# A minibinder on the helical surface of hemerythrin

The target was hemerythrin from Noviherbaspirillum, a member of a family known for binding oxygen at a di-iron center.

Target sequence: MSTLVWSPQMELGIPGMDSAHQAFFAELAHIAAAPDDQFGALFFLLIAKLERDFEEEEELMERIDFPALNSHREQHARVLSGLHHVVPHVMNGNIGIGRHAIELLQEWFLFHLTTMDLALAVALDMNPGRGDLAASPTISPKPEPPQNRAAG

Starting binder, 63 residues: LEEIIENKFEIIIQAIETLKALGGNSKKVKKKFAKQLEILKDNGLLDSFSDKEYDEVIKILYS

The two are predicted to dock like this:
Amino acid sequence: MSTLVWSPQMELGIPGMDSAHQAFFAELAHIAAAPDDQFGALFFLLIAKLERDFEEEEELMERIDFPALNSHREQHARVLSGLHHVVPHVMNGNIGIGRHAIELLQEWFLFHLTTMDLALAVALDMNPGRGDLAASPTISPKPEPPQNRAAG
Amino acid sequence: LEEIIENKFEIIIQAIETLKALGGNSKKVKKKFAKQLEILKDNGLLDSFSDKEYDEVIKILYS
Repeated sequence: MSTLVWSPQMELGIPGMDSAHQAFFAELAHIAAAPDDQFGALFFLLIAKLERDFEEEEELMERIDFPALNSHREQHARVLSGLHHVVPHVMNGNIGIGRHAIELLQEWFLFHLTTMDLALAVALDMNPGRGDLAASPTISPKPEPPQNRAAG
Repeated sequence: LEEIIENKFEIIIQAIETLKALGGNSKKVKKKFAKQLEILKDNGLLDSFSDKEYDEVIKILYS
């Protein structure tokens, strides 16, 4: 399986979700290309980001009474459990198992966003007052890009 | 992680059923889902699917 790159075809039409998906694909590509001595730190940060994104997405699904909430949440929990089982091996120097987990995570993430997240995006689009999700926690309540970083 | 990947057909069917339950049967929504299935296929994520399974998914989507 080759490294996946974000493309506009993956857009679901919900700006918050699309931004978070794009950022996550960028992080996946970054860790896939990272040298072994950087991999462990990036792996840990990636898992932490995924946990936050899943939590926010699940809160949104509860708010709108999303009919597939239970199955969606179960998939999130299974992938996090799998990643957490890999963490000790990576921390002990087995980078290869971590790289394999990233390959599987790329497959899973593309699968997840194109199927289960698409269904969520359609549900949000049917409630136009929530189409961009700016007023509620979403998978993308990332801070606005800190303009101070661009100014530095 | 491999366990989640094993259930791809069921997950796709559940996603379609969720769309139908939401009333998302518009031509635009079905087209978008079909494009997403092509993305999965092009990236090898549907390699476990026979042509019959893929055709069944499309049939369910447009039913």

The site was mostly helical, running from target W108 and F111 past T115 to V122, with loops alongside. The binder covered it with two helices and neighboring loops. All structures and binding effects here were computed, not observed. Each round altered the template, the best design so far, and was compared with it.

## The helices along target T114 to M126

Round 1 tried Q36→T in binder helix 2, where glutamine lay against target T114 and L118. On this prediction, binding would be about the same, and the template stayed. Threonine kept those neighbors and hydrogen-bonded to the T114 backbone, with no evident benefit.

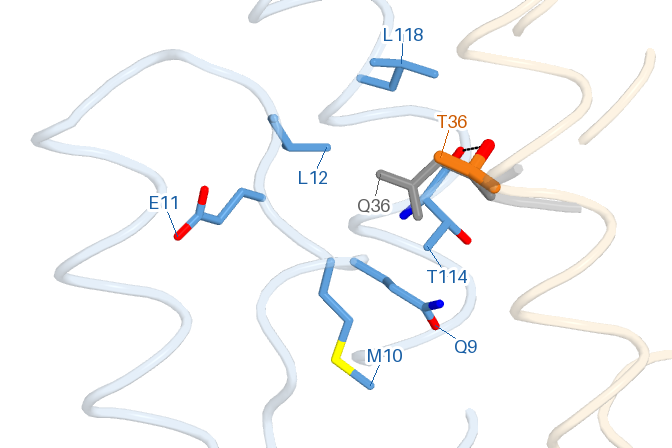
Q36→T near target T114 and L118, with the old side chain gray, the new one orange and target residues blue. These views use one predicted model apiece and draw its polar contacts as dashes; the text follows the consensus of the predictions, so the two can differ.

Round 2 introduced A15→R in helix 1, where alanine rested on target T115. Predicted binding weakened, and the substitution was dropped. No reliable pose emerged, so its contacts were unknown; a long, charged side chain may not have fitted there.

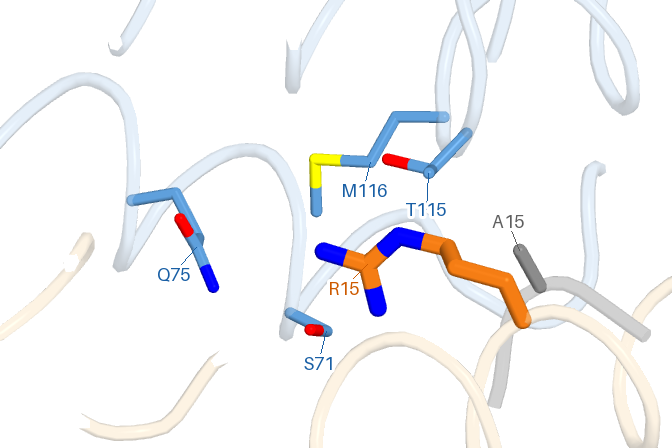
A15→R beside target Q75, T115 and M116.

Round 3 paired L22→I in helix 1 with I39→L in helix 2. The old residues touched target P67 and A123, and Q9 and M10, respectively. The pair counted as a large upgrade to predicted binding and entered the template. I22 additionally reached target V122 and M126, L39 kept M10, and binder K32 hydrogen-bonded to the target Q9 backbone. Fuller hydrophobic packing may have helped, though neither substitution was tested alone.

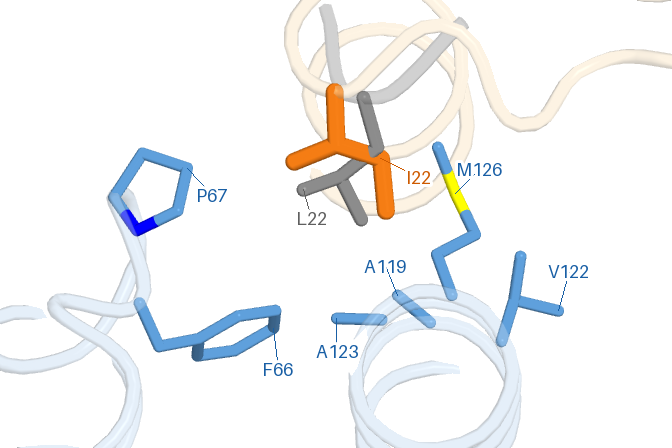
L22→I among target P67, V122, A123 and M126.

Round 4 made G23→A in the loop after helix 1, where glycine grazed target M126. The model said this weakened the interface, so glycine stayed. Alanine brushed target V122, while binder K32 lost its hydrogen bond and I5 left target W108 and F111. Perhaps the turn needed glycine's backbone freedom.

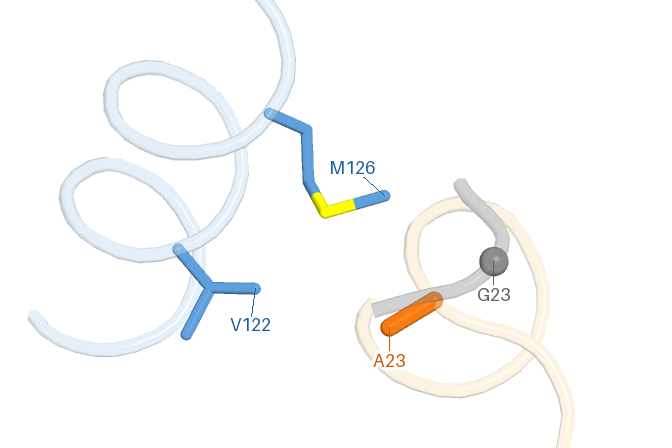
G23→A near target V122 and M126.

Round 5 combined A15→T and Q36→M, whose old side chains met target T115 and T114, respectively. Carrying both, the binder was expected to attach more firmly, and they joined the template. T15 stayed on T115, and M36 added target M10, although binder K32 lost its hydrogen bond. Methionine's flexible, nonpolar chain plausibly suited M10, but the credit belonged to the pair.

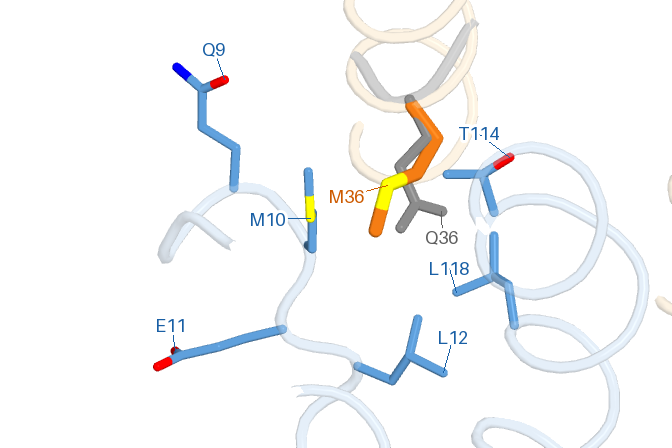
Q36→M between target M10 and T114.

## Binder loops and the margins of the site

Round 6 tried I5→L in the N-terminal loop, which touched target W108 and F111, and N43→K in helix 2, which touched target L4 and L110. The binder was predicted to grip better, and both were kept. L5 lay against target E107 and W108, K43 retained asparagine's partners, and binder I4 reached target R78. These modest shifts did not reveal which substitution mattered.

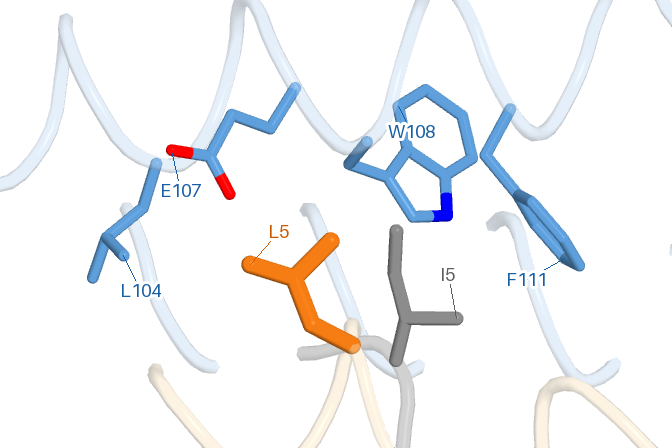
I5→L near target E107, W108 and F111.

Round 7 made Q14→E in helix 1, where glutamine only skimmed target S71. On this prediction, binding would be essentially no different, so Q14 remained. Glutamate made equally little contact, suggesting that its charge had no partner to act on.

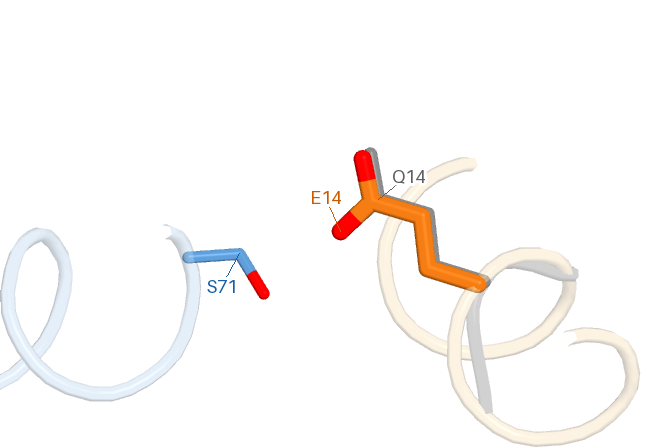
Q14→E beside target S71.

Round 8 introduced L45→A in the loop after helix 2, where leucine packed against target E107 and L110. Computed binding improved, and alanine entered the template. It only brushed target M1 and E107, but binder K8 formed a salt bridge with E107. The smaller side chain may have let those charges pair more readily.

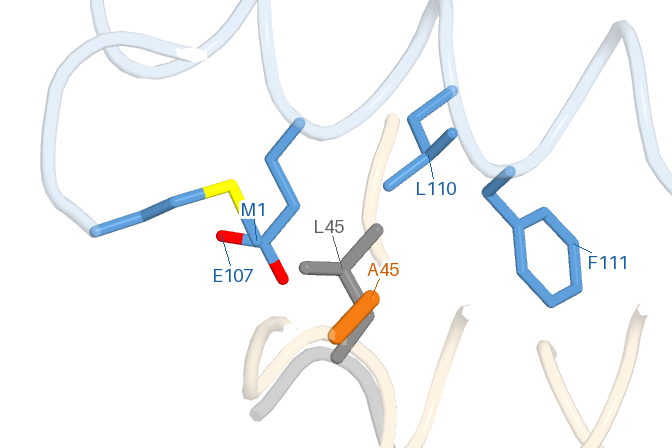
L45→A near target M1, E107 and L110.

## Packing and backbone across both helices

Round 9 paired K8→P and I22→V in helix 1. K8 had its salt bridge and lay on target F111; I22 touched target P67, V122, A123 and M126. Predicted binding suffered a large downgrade, and both were discarded. P8 kept F111 without the bridge, and V22 traded M126 for target F66. Hydrogen bonds to target H100 and R78 also vanished. Proline, lacking a backbone NH, may have disturbed the helix.

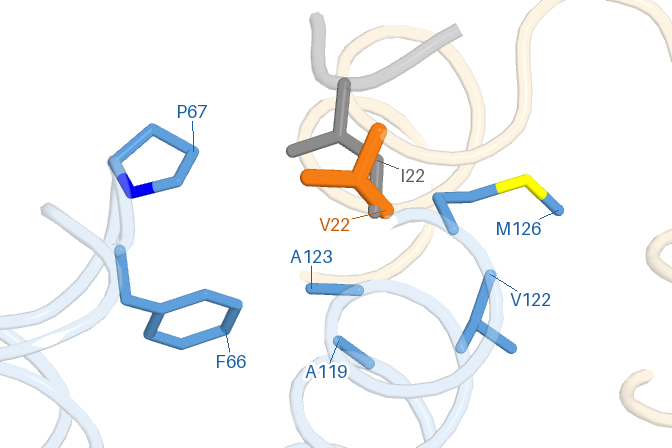
I22→V among target F66, P67, V122 and M126.

Round 10 tried K32→P and L39→E in helix 2. K32 bonded to the target E11 backbone and touched L118, while L39 now rested on target Q9. The model said the interface weakened greatly, so neither was kept. P32 lost the bond and scarcely reached L118; E39 stayed on Q9. A distorted helix, a poorly placed charge, or both could have been responsible.

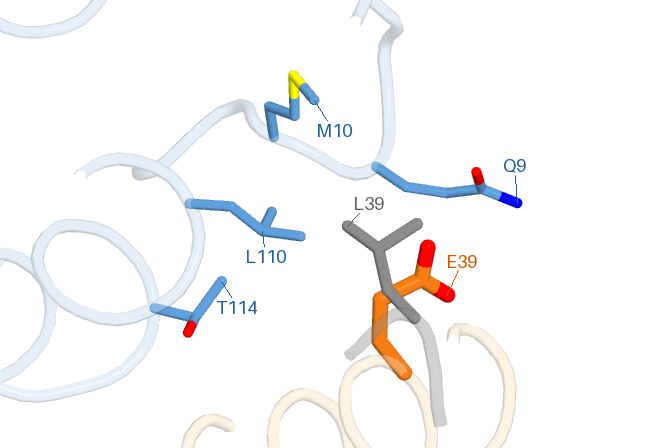
L39→E near target Q9 and M10.

Round 11 combined the loop substitutions L5→G and L46→Y. L5 touched target E107 and W108, and L46 grazed target F111. The binder was expected to attach far less firmly, and the template stood. Y46 packed against F111, but G5 made no lasting contact and binder K8 lost its salt bridge. Removing a side chain may have loosened the N-terminal loop, though tyrosine's bulk could also have interfered.

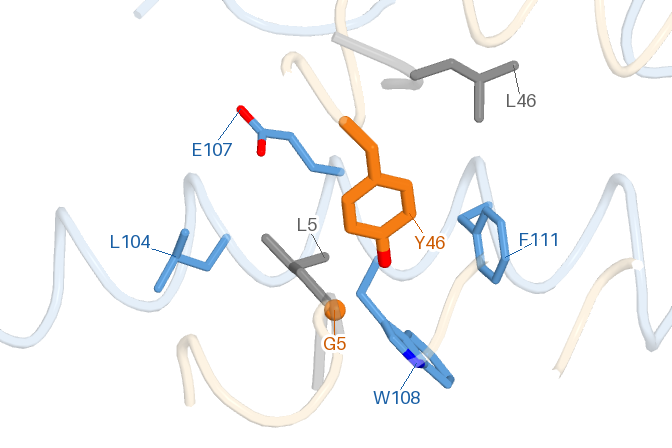
L5→G and L46→Y near target E107, W108 and F111.

Round 12 made I22→Q, in the patch from target P67 to M126, and L39→V, beside target Q9. The predicted grip was much worse, and both were rejected. Q22 hydrogen-bonded to the target A119 backbone but lost P67 and V122; V39 kept Q9. A polar amide probably suited that nonpolar patch poorly, although valine is also less favorable in a helix.

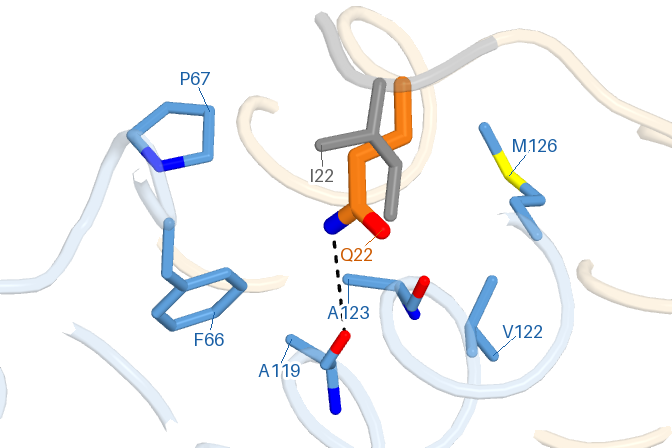
I22→Q among target P67, A119, V122 and A123.

## Polar edges and the aromatic patch

Round 13 introduced E2→M and L46→A in the loops. E2 hydrogen-bonded to target H100 and lay on L104; L46 skimmed target F111. On this prediction, binding would be far weaker, so the template was retained. M2 kept only L104, A46 had no steady contact, and binder E3 lost its backbone bond to target R78. Lost polar anchoring was one possible cause.

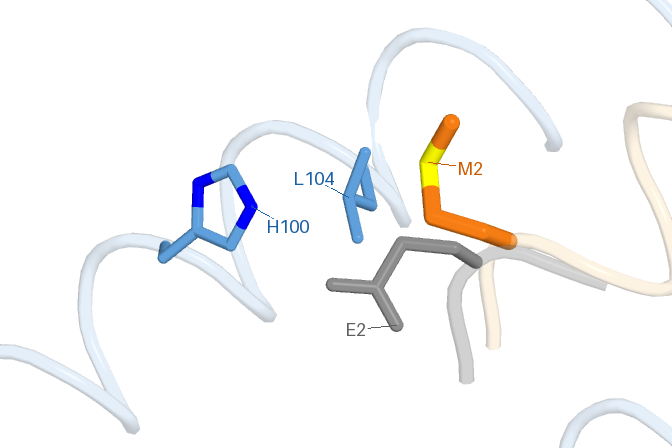
E2→M beside target H100 and L104.

Round 14 tried L39→R alone, where leucine met target Q9. Modelled binding weakened, and leucine stayed. Arginine gained a hydrogen bond to Q9, while binder E3 lost its bond to target R78. The cost of partly burying a charge may have outweighed the new bond.

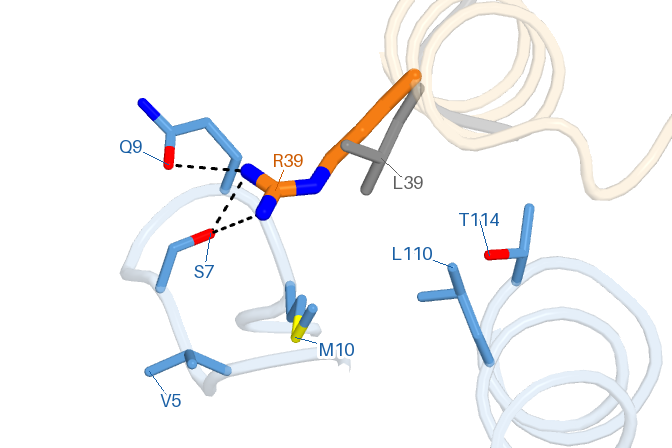
L39→R near target Q9, M10 and L110.

Round 15 paired F33→D in helix 2 with L46→F. F33 packed against target T115 and L118, and L46 was barely in contact with target F111. The pair amounted to a severe predicted downgrade and was dropped. No pose could be assigned with confidence. Exchanging an aromatic ring for a carboxylate plausibly spoiled hydrophobic packing, but F46 could not be cleared.

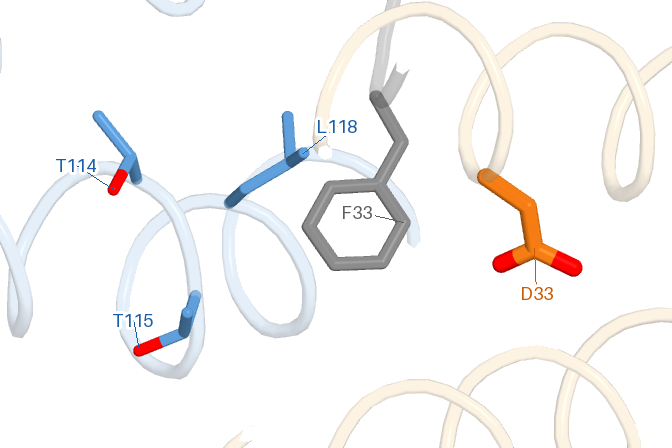
F33→D near target T114, T115 and L118.

Round 16 made L5→I, next to target E107 and W108, and T18→W in helix 1, where threonine touched target F66, A68 and A119. The model said the interface became much weaker, and neither was adopted. I5 kept only W108; W18 lay on target P67 and A68, away from F66 and A119. Tryptophan was possibly too large for threonine's niche, though it was not tested separately.

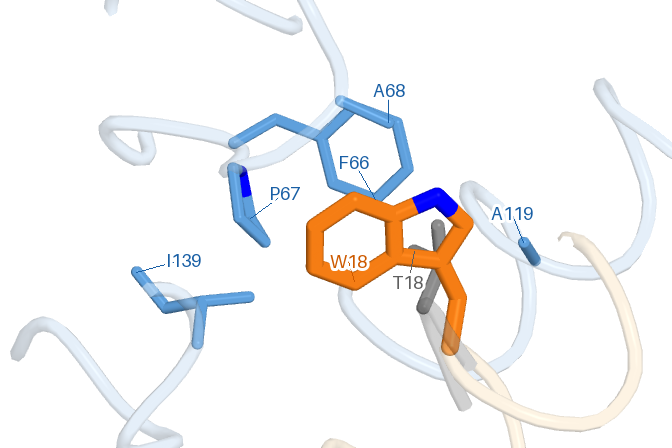
T18→W among target F66, P67, A68 and A119.

## Around target E107 and L110

Round 17 combined L5→N and A45→L. L5 rested on target E107 and W108, while A45 brushed target M1 and E107. The binder was expected to attach about as firmly, and the template stayed. N5 kept its neighbors and hydrogen-bonded to the backbone of target L104 and W108; L45 returned to E107 and L110. Since alanine had been favored in round 8, asparagine may have offset a cost from leucine.

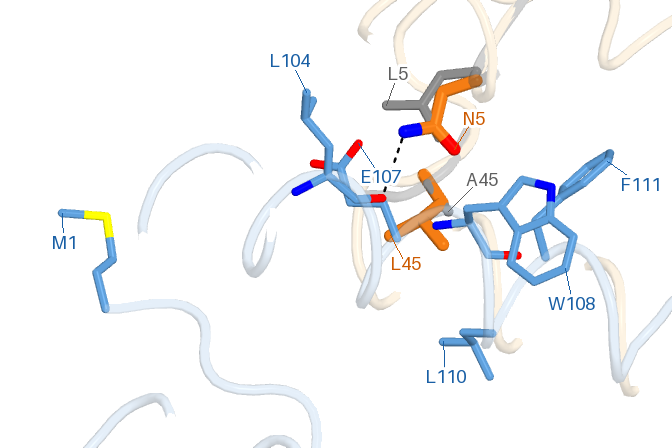
L5→N and A45→L near target L104, E107, W108 and L110.

Round 18 tried K8→R and K43→R. K8 paired with target E107 and touched F111; K43 lay on target L4 and L110. The binder was predicted to grip worse, so both lysines remained. Packing partners were unchanged, but R8 bonded to the E107 backbone instead of forming the salt bridge. Side-chain geometry apparently mattered beyond charge, at one position or both.

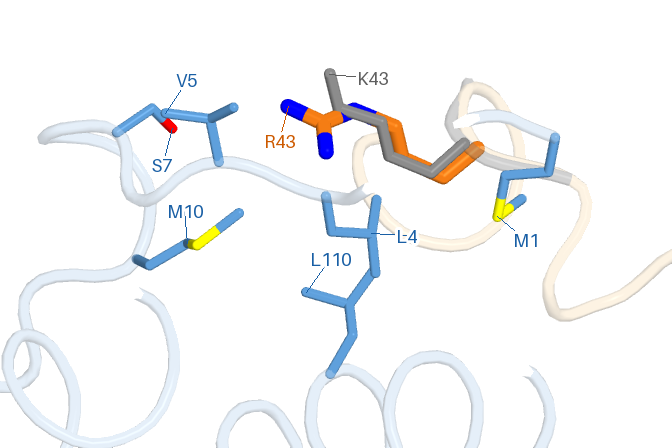
K43→R near target L4 and L110.

Round 19 introduced K8→Y, at the same E107 and F111 contact, and V29→Y in helix 2, where valine touched target V122. On this prediction, binding would be much weaker, and both were set aside. Y8 kept F111 but lost the salt bridge. Y29 added target M126 and a hydrogen bond to D125, while binder I22 lost M126. The new contacts seemingly could not repay those losses.

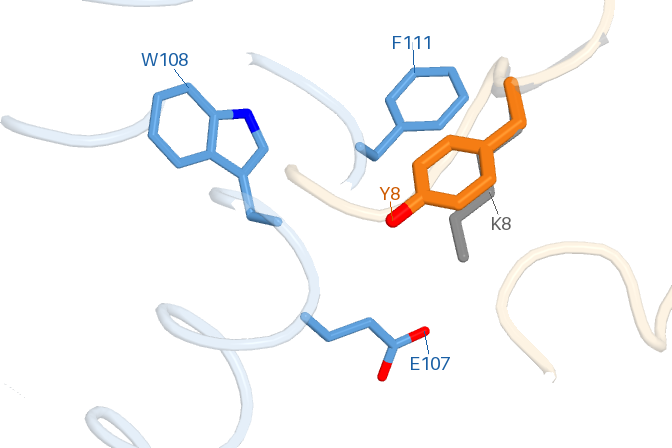
K8→Y beside target E107, W108 and F111.

## The whole interface

The best design was the template from round 8, carrying I5→L, A15→T, L22→I, Q36→M, I39→L, N43→K and L45→A. Its predicted binding was far better than the starting design's, and its interface was modelled with confidence.

Final binder: LEEILENKFEIIIQTIETLKAIGGNSKKVKKKFAKMLELLKDKGALDSFSDKEYDEVIKILYS

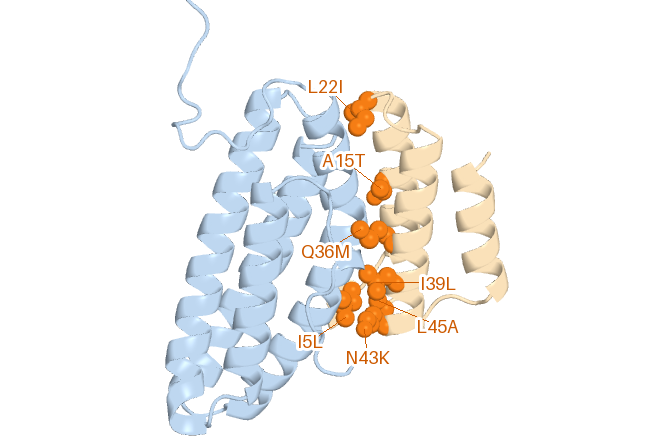
The final complex, with the target pale blue, the binder pale orange and side chains that differ from the start as orange spheres.

The predictions favored a hydrophobic center: binder I11, I12 and L40 on target F111, F33 on L118, M36 toward M10, and I22 between P67 and M126. They favored compact side chains at binder positions 15, 18 and 45, glycine at 23, and leucine at 5 and 39, although asparagine at 5 was tolerated alongside L45. At the edges, the preferred design paired binder K8 with target E107 and E2 with H100, and laid K43 against L4 and L110.

The predictions argued against arginine at binder positions 15 and 39. Less certainly, because the substitutions came in pairs, they disfavored helix prolines, polar residues at 22 or 33, tryptophan at 18 and replacing K8. An extra hydrogen bond was not, by itself, enough to improve predicted binding.